# Mutations in an antibody Fv against CbiG

The target is cobalamin biosynthesis protein CbiG from Lutibaculum baratangense.

Target sequence (residues unprefixed): MTPMPEDRLIVAAGFGMRREVGTSELVALFNSALAQSGLERDAISCFATLTDRTALPAFRAAVIHFGAATRIVTRGEMARVKHRIVTHSPEVERLYGVGSVAEAVALIAAGSDSQILLPRIVSPAATCALAAPPA

Starting Fv (heavy chain H: and light chain L:, each numbered sequentially): VH: QVQLQESGGGLVNLGGSMTLSCVASGFSFRYDVMSWVRQTPEKTLELVAAISPGGKSAYYPDTLKGRVTISRDNAKKTLYLQMSSLNFEDTALYYCARIWFAANDEPYWGQGTTVTVSS VL: DIELTQSPPSLPVSLGDQVSISCRSSQSLKYEYGDNNLHWYLQKPGQSPKLVIYKVSNRASGVPDRFSGSGSGTDFTLKISRVAAEDLGLYFCSQGLSLTTTFGSGTKLEIK

Folding the sequences together gives this model.
Amino acid sequence: MTPMPEDRLIVAAGFGMRREVGTSELVALFNSALAQSGLERDAISCFATLTDRTALPAFRAAVIHFGAATRIVTRGEMARVKHRIVTHSPEVERLYGVGSVAEAVALIAAGSDSQILLPRIVSPAATCALAAPPA
Amino acid sequence: QVQLQESGGGLVNLGGSMTLSCVASGFSFRYDVMSWVRQTPEKTLELVAAISPGGKSAYYPDTLKGRVTISRDNAKKTLYLQMSSLNFEDTALYYCARIWFAANDEPYWGQGTTVTVSS
Amino acid sequence: DIELTQSPPSLPVSLGDQVSISCRSSQSLKYEYGDNNLHWYLQKPGQSPKLVIYKVSNRASGVPDRFSGSGSGTDFTLKISRVAAEDLGLYFCSQGLSLTTTFGSGTKLEIK
Repeated sequence: MTPMPEDRLIVAAGFGMRREVGTSELVALFNSALAQSGLERDAISCFATLTDRTALPAFRAAVIHFGAATRIVTRGEMARVKHRIVTHSPEVERLYGVGSVAEAVALIAAGSDSQILLPRIVSPAATCALAAPPA
Repeated sequence: QVQLQESGGGLVNLGGSMTLSCVASGFSFRYDVMSWVRQTPEKTLELVAAISPGGKSAYYPDTLKGRVTISRDNAKKTLYLQMSSLNFEDTALYYCARIWFAANDEPYWGQGTTVTVSS
Repeated sequence: DIELTQSPPSLPVSLGDQVSISCRSSQSLKYEYGDNNLHWYLQKPGQSPKLVIYKVSNRASGVPDRFSGSGSGTDFTLKISRVAAEDLGLYFCSQGLSLTTTFGSGTKLEIK
């Protein structure tokens, strides 16, 4: 039986990461994001992160592990969604100009009118959030 | 404003079947886990079924598996519950609900539709 | 599979009292890389449940600051510092993950 294409979800996963993050941590963090949102893996169309984090070995390995497309987001792009962030970390805002990197990159990857589906969740060295275009 | 409107309840004979419907408006619907929750005459809340946003996965309590089916039509923003082999313990107020917390949005419960199983 | 046990099942009060309602989980709700997804609802007579506290300690929109929630792991508490008439009704805790949701046994807050 062939799946119905009209029911595919288009959700972006956004990641904020310290440089020391490990692959197993990112895998566990994303699986937790799926569990907390109730989404299956195939609803997630891409993994997004900042330009200077895309080459991290752990991120590349997680992308391969999940077979994910990637979306590279610049700091300039993040500024455009500052007003749509729901989680506000003062330290992150001081460093990056937005309250949450994970939320910002997810919103950018999901499009100009996108909305947060899952506010950021946190692991020791990473954060993850989910966003989607309006229905 | 979010709205959830249940229908399809009523009086049903022991061993019978029925289908409940819930029409949603005011939110994305297709991105949300949707649930049926019932409240017994003793006021106990019980999950009856839940379904993933894409409709590919469903959860049923063990006591209800085999006689309850949840489904959704995202184009119509409609949630369904099919029940068969009804017994007296199925008498309850059935709520359509978005009770899954994926964002800072509040959960939403409909007003409920009453199912009464009689002999 | 997770059971939530509330106590007490009935809590008679006078208006202005400070009260606490307990919810205990059969398993830890503290899981890898996530919040404790423990929530509190109030159901007034003839109404559907309404969210009061989400994720242990966060007040829902419009909920007054006399409501607070606390706890971690298996033991959770809802506190009302000055009970008002609009606070009377049936309280449920709930938890959910991966399509599952369970509800506590309920606590009826009522006038003595």

All structures and binding outcomes here are in silico predictions, based on how a model rates the interface.

## L:Y33R and L:S98Y

This mutant is far less likely to bind, by the model, than the starting design, which remains the baseline. L:Y33 in CDR-L1 lies against the target's helical E25, A28 and L29 and nearby S123 and P124, with backbone hydrogen bonds to S32 and Q36. L:S98 in CDR-L3 bonds backbone to backbone with A35. The mutant cannot be placed reliably, so its contacts are unknown. Flexible, charged arginine may replace the ring poorly, or tyrosine may crowd A35.

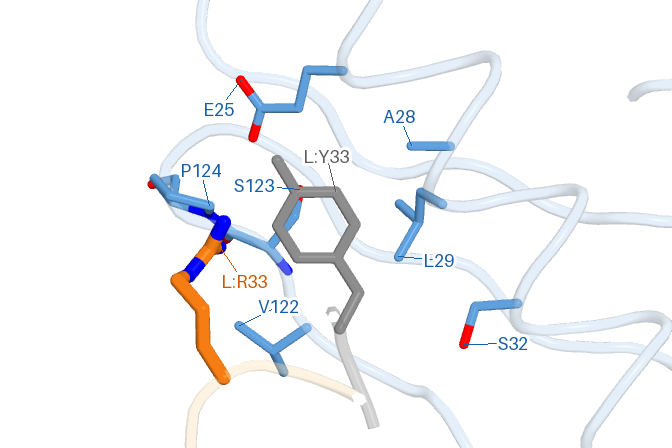
L:Y33R overlaid on the baseline pose near E25, A28, L29 and P124, with the old side chain gray, the new one orange and target residues blue. The close-ups each come from a single predicted structure, whose polar contacts are dashed; the discussion ignores those that don't recur across predictions.

## L:Y33E and L:G34T

The modelled interface deteriorates sharply, and the pair is dropped. L:G34, also in CDR-L1, only grazes S32 and Q36 in the baseline. No dependable pose emerges for the mutant. Glutamate at L:33 would trade an aromatic surface for a negative charge near nonpolar A28 and L29 and acidic E25, a plausible mismatch.

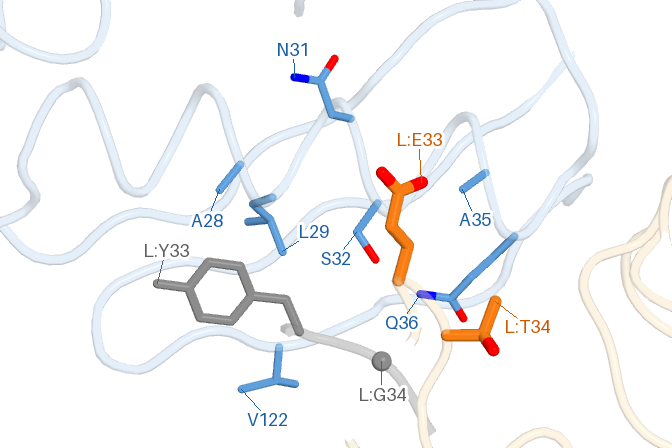
L:Y33E and L:G34T overlaid on the baseline pose near A28, L29, S32 and Q36.

## H:W100A and H:A102G

These CDR-H3 mutations leave predicted binding essentially unchanged and are not kept. H:W100 brushes A35 and Q36, while alanine makes no consistent contact. H:102 skims L117 as either alanine or glycine. Both side chains appear to contribute little in this baseline.

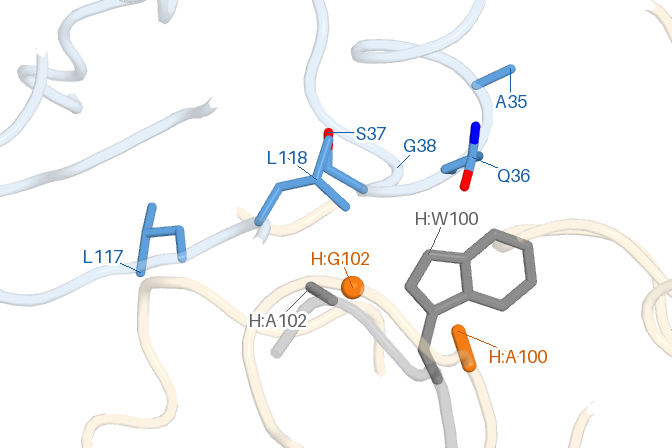
H:W100A and H:A102G with A35, Q36 and L117.

## L:Y33W and L:S98V

The pair is expected to reduce affinity greatly, so the baseline stands. The model finds no convincing placement. Tryptophan preserves aromaticity but may be too bulky for the tyrosine's site between L29 and P124, while branched valine could disturb the L:98 backbone bond to A35. Their effects cannot be separated.

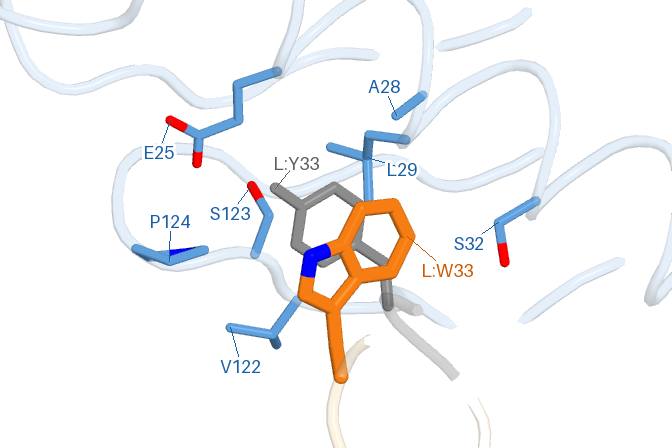
L:Y33W overlaid on the baseline pose near E25, L29, S123 and P124.

## L:G34T

Alone, this mutation is predicted to boost binding substantially, and it becomes the baseline. Where glycine hardly reaches the helix, threonine hydrogen-bonds to S32 and Q36 and rests against Q36. A short side chain bearing both a hydroxyl and a methyl seems well matched to these polar residues. The result also points to L:Y33E as the damaging partner in the earlier pair.

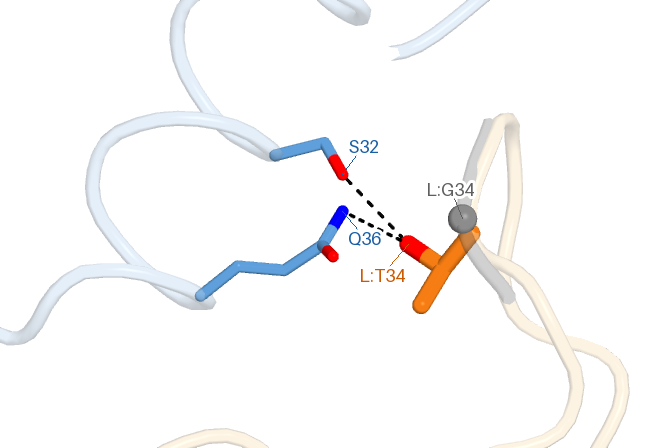
L:G34T beside S32 and Q36.

## H:Y31A and L:S98K

This mutant is predicted to diminish binding severely and is set aside. H:Y31 in CDR-H1 contacts L9, Q115, L117, A132 and A135 and hydrogen-bonds to the P133 backbone, whereas L:S98 only brushes A35 in this baseline. The mutant's pose is uncertain. Removing the ring from a largely nonpolar patch is the likelier cause, although the lysine may contribute.

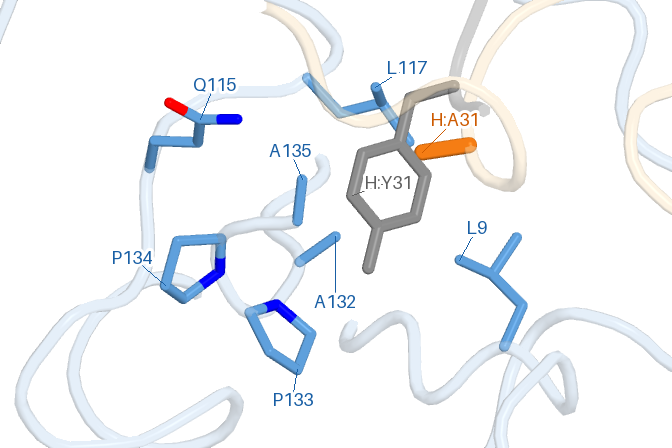
H:Y31A with L9, L117, A132, P133 and A135.

## H:A103N and L:T34V

The modelled interface improves, and both mutations enter the baseline. In CDR-H3, H:A103 sits against I116 and P119. Asparagine instead contacts L117 and forms a backbone-to-backbone hydrogen bond with this strand residue. Alanine makes that bond in the starting design, so it does not require asparagine. At L:34, valine retains the Q36 packing but lacks threonine's hydrogen bonds. A better fit along the strand might offset that loss, but neither mutation is tested alone.

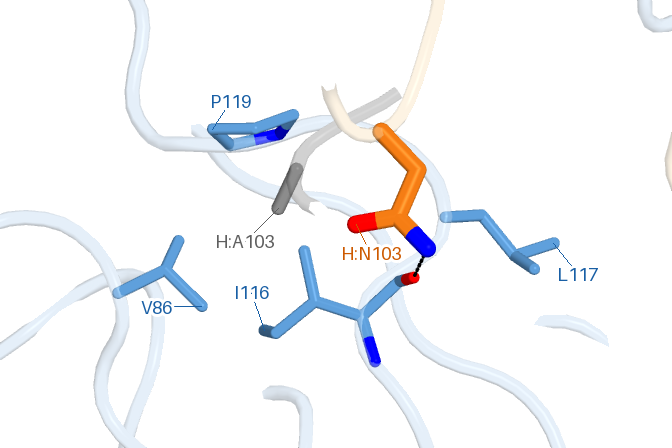
H:A103N with I116, L117 and P119.

## L:V34I and L:L97G

By the model, this mutant is much less likely to bind, and it is discarded. Isoleucine at L:34 contacts S32 instead of Q36. In CDR-L3, L:L97 covers A35 and Q36, which glycine scarcely reaches. The L:Y33 contact with E25 and the L:S98 backbone bond to A35 also disappear. Together, the mutations appear to loosen the light chain's hold along the helix.

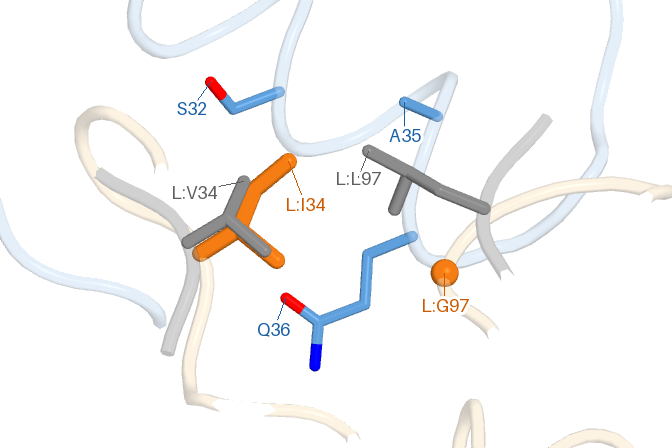
L:V34I and L:L97G with S32, A35 and Q36.

## H:Y31S

This single mutation is expected to reduce affinity steeply and is not adopted. No reliable pose remains. Serine keeps a hydroxyl but is probably too short to reach the P133 backbone or fill the space among L9, L117 and A132. Here the predicted loss can be assigned to H:31 alone.

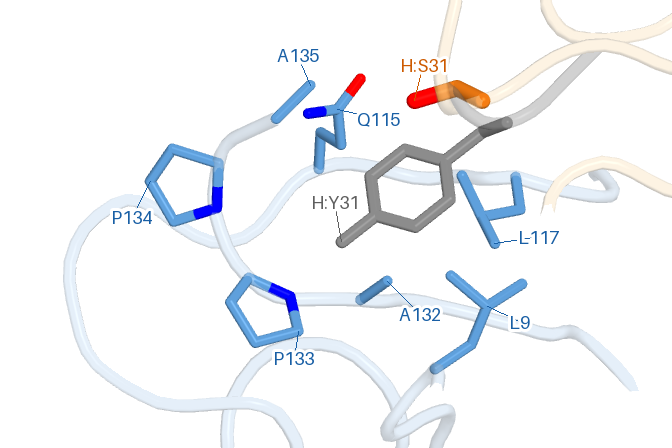
H:Y31S overlaid on the baseline pose near L9, L117, A132 and P133.

## H:A102G

The modelled interface holds about steady, and the baseline keeps alanine. Its contact with S37 gives way to glancing contacts between glycine and L117 and P119. As in the earlier pairing with H:W100A, this methyl group seems dispensable.

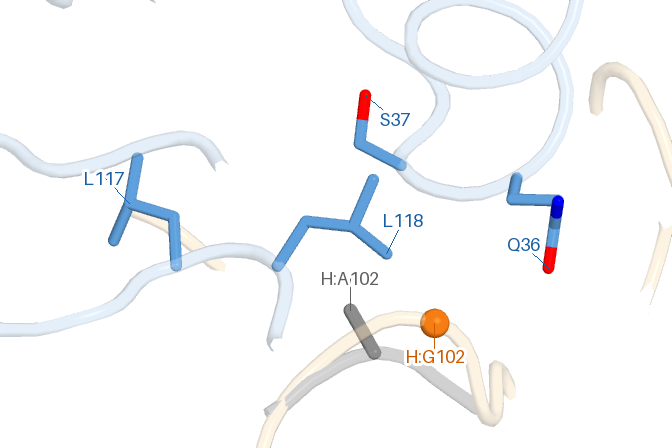
H:A102G with S37 and L117.

## L:V34T and L:D35P

The pair is expected to enhance affinity and becomes the baseline. Restoring threonine at L:34 recovers the S32 hydrogen bond while preserving contact with Q36. Next door, L:D35 has no persistent target contact, and proline only grazes Q36. Elsewhere, H:W100 loses its packing against Q36. The predicted gain could come from the hydroxyl, from proline stiffening CDR-L1, or from both.

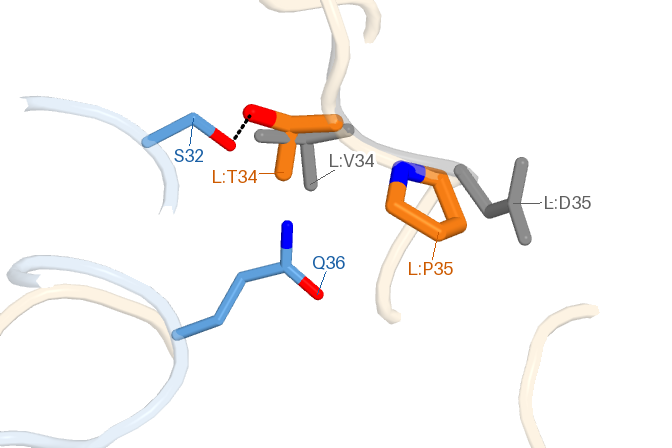
L:V34T and L:D35P beside S32 and Q36.

## H:G54L and L:T34N

The modelled interface deteriorates markedly, leaving the baseline in place. In CDR-H2, H:G54 bonds backbone to backbone with D7. Leucine gives this up for contacts with L9, E40 and A43 and a backbone hydrogen bond to E40. Asparagine at L:34 still touches Q36 but loses the S32 bond.

Although L:Y33 gains a backbone bond to Q36, H:R30 parts from A135, H:Y31 from Q115, and H:N103 from its bond to the I116 backbone. The new contacts evidently do not compensate, perhaps because leucine displaces neighbouring loops, though L:T34N may share responsibility.

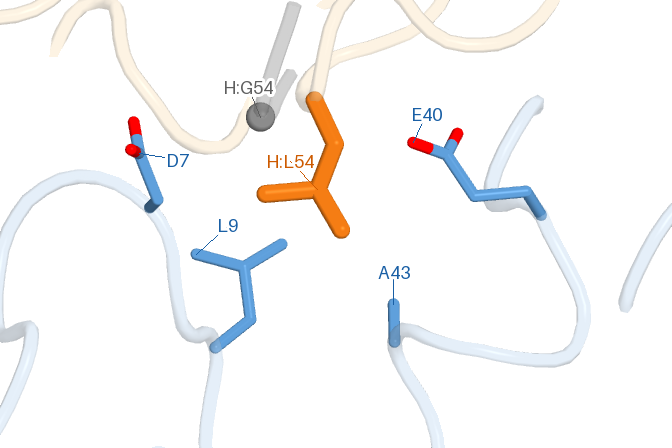
H:G54L with D7, L9, E40 and A43.

## H:Y31E and H:G54D

These mutations are predicted to diminish binding drastically and are not retained. The Fv adopts a different pose, in which H:E31 just brushes A28 and H:D54 skims G22 and S24. Both the tyrosine's patch and the glycine's bond to D7 are abandoned. Glutamate probably suits the nonpolar patch poorly, and aspartate may be repelled by D7 and E40.

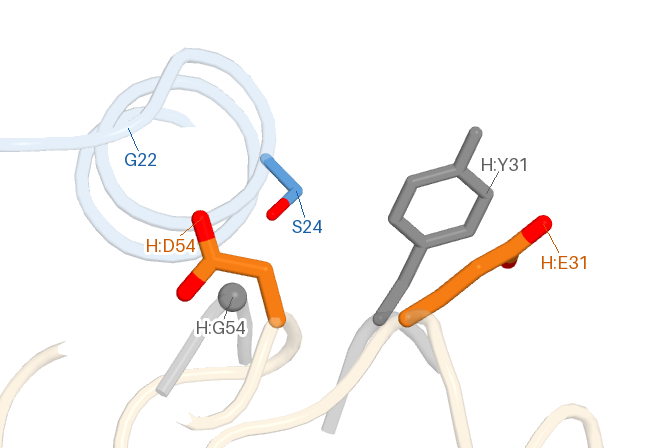
H:Y31E and H:G54D near G22 and S24, with the baseline binder overlaid on the new pose.

## H:R30T

This mutant is less likely to bind, by the model, and the baseline is unchanged. H:R30 in CDR-H1 forms a salt bridge with D7 and lies along L9 and A135. Short, neutral threonine loses the bridge and makes only slight contact with L9 and A135. H:S57 gains hydrogen bonds and packing with E40, apparently too little to replace arginine's charge and reach.

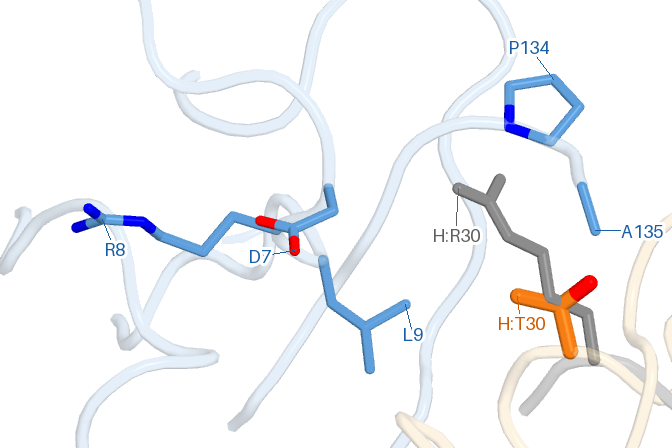
H:R30T with D7, L9 and A135.

## The final design and what CbiG favors

The best design carries H:A103N, L:G34T and L:D35P. It has a confidently modelled interface and is predicted to bind far better than the starting Fv.

Final Fv: VH: QVQLQESGGGLVNLGGSMTLSCVASGFSFRYDVMSWVRQTPEKTLELVAAISPGGKSAYYPDTLKGRVTISRDNAKKTLYLQMSSLNFEDTALYYCARIWFANNDEPYWGQGTTVTVSS VL: DIELTQSPPSLPVSLGDQVSISCRSSQSLKYEYTPNNLHWYLQKPGQSPKLVIYKVSNRASGVPDRFSGSGSGTDFTLKISRVAAEDLGLYFCSQGLSLTTTFGSGTKLEIK

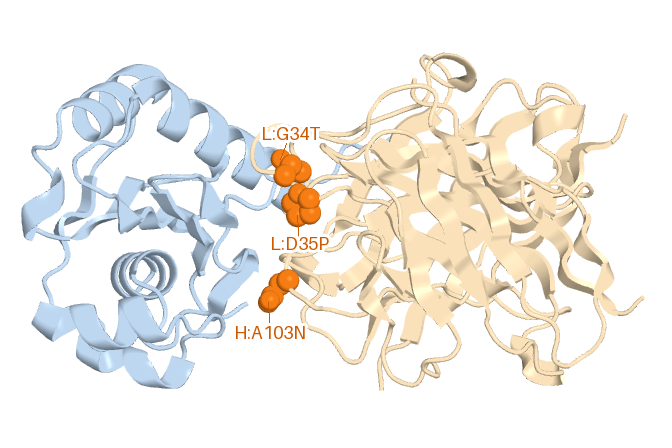
The final complex, with the target pale blue, the binder pale orange and side chains that differ from the start as orange spheres.

The predictions favor a tyrosine at each of two sites: H:31 in the patch around L9, L117 and A132, and L:33 between the helix and P124. Every mutant replacing either fares far worse in the model, although L:Y33 is only ever changed alongside another residue.

Along the helix, they favor threonine at L:34, the clearest isolated gain, with leucine at L:97 and serine at L:98 beside A35 and Q36. Near acidic D7, they favor long, positive arginine at H:30 and glycine at H:54, while the untested H:S52 and H:K56 engage E40 and D42. H:N103 and L:P35 belong to favorable pairs, without individual proof of benefit, and H:102 tolerates alanine or glycine.

The predictions argue against shrinking or charging either tyrosine and, less directly, against stripping the side chain from L:97 or adding bulk or negative charge at H:54.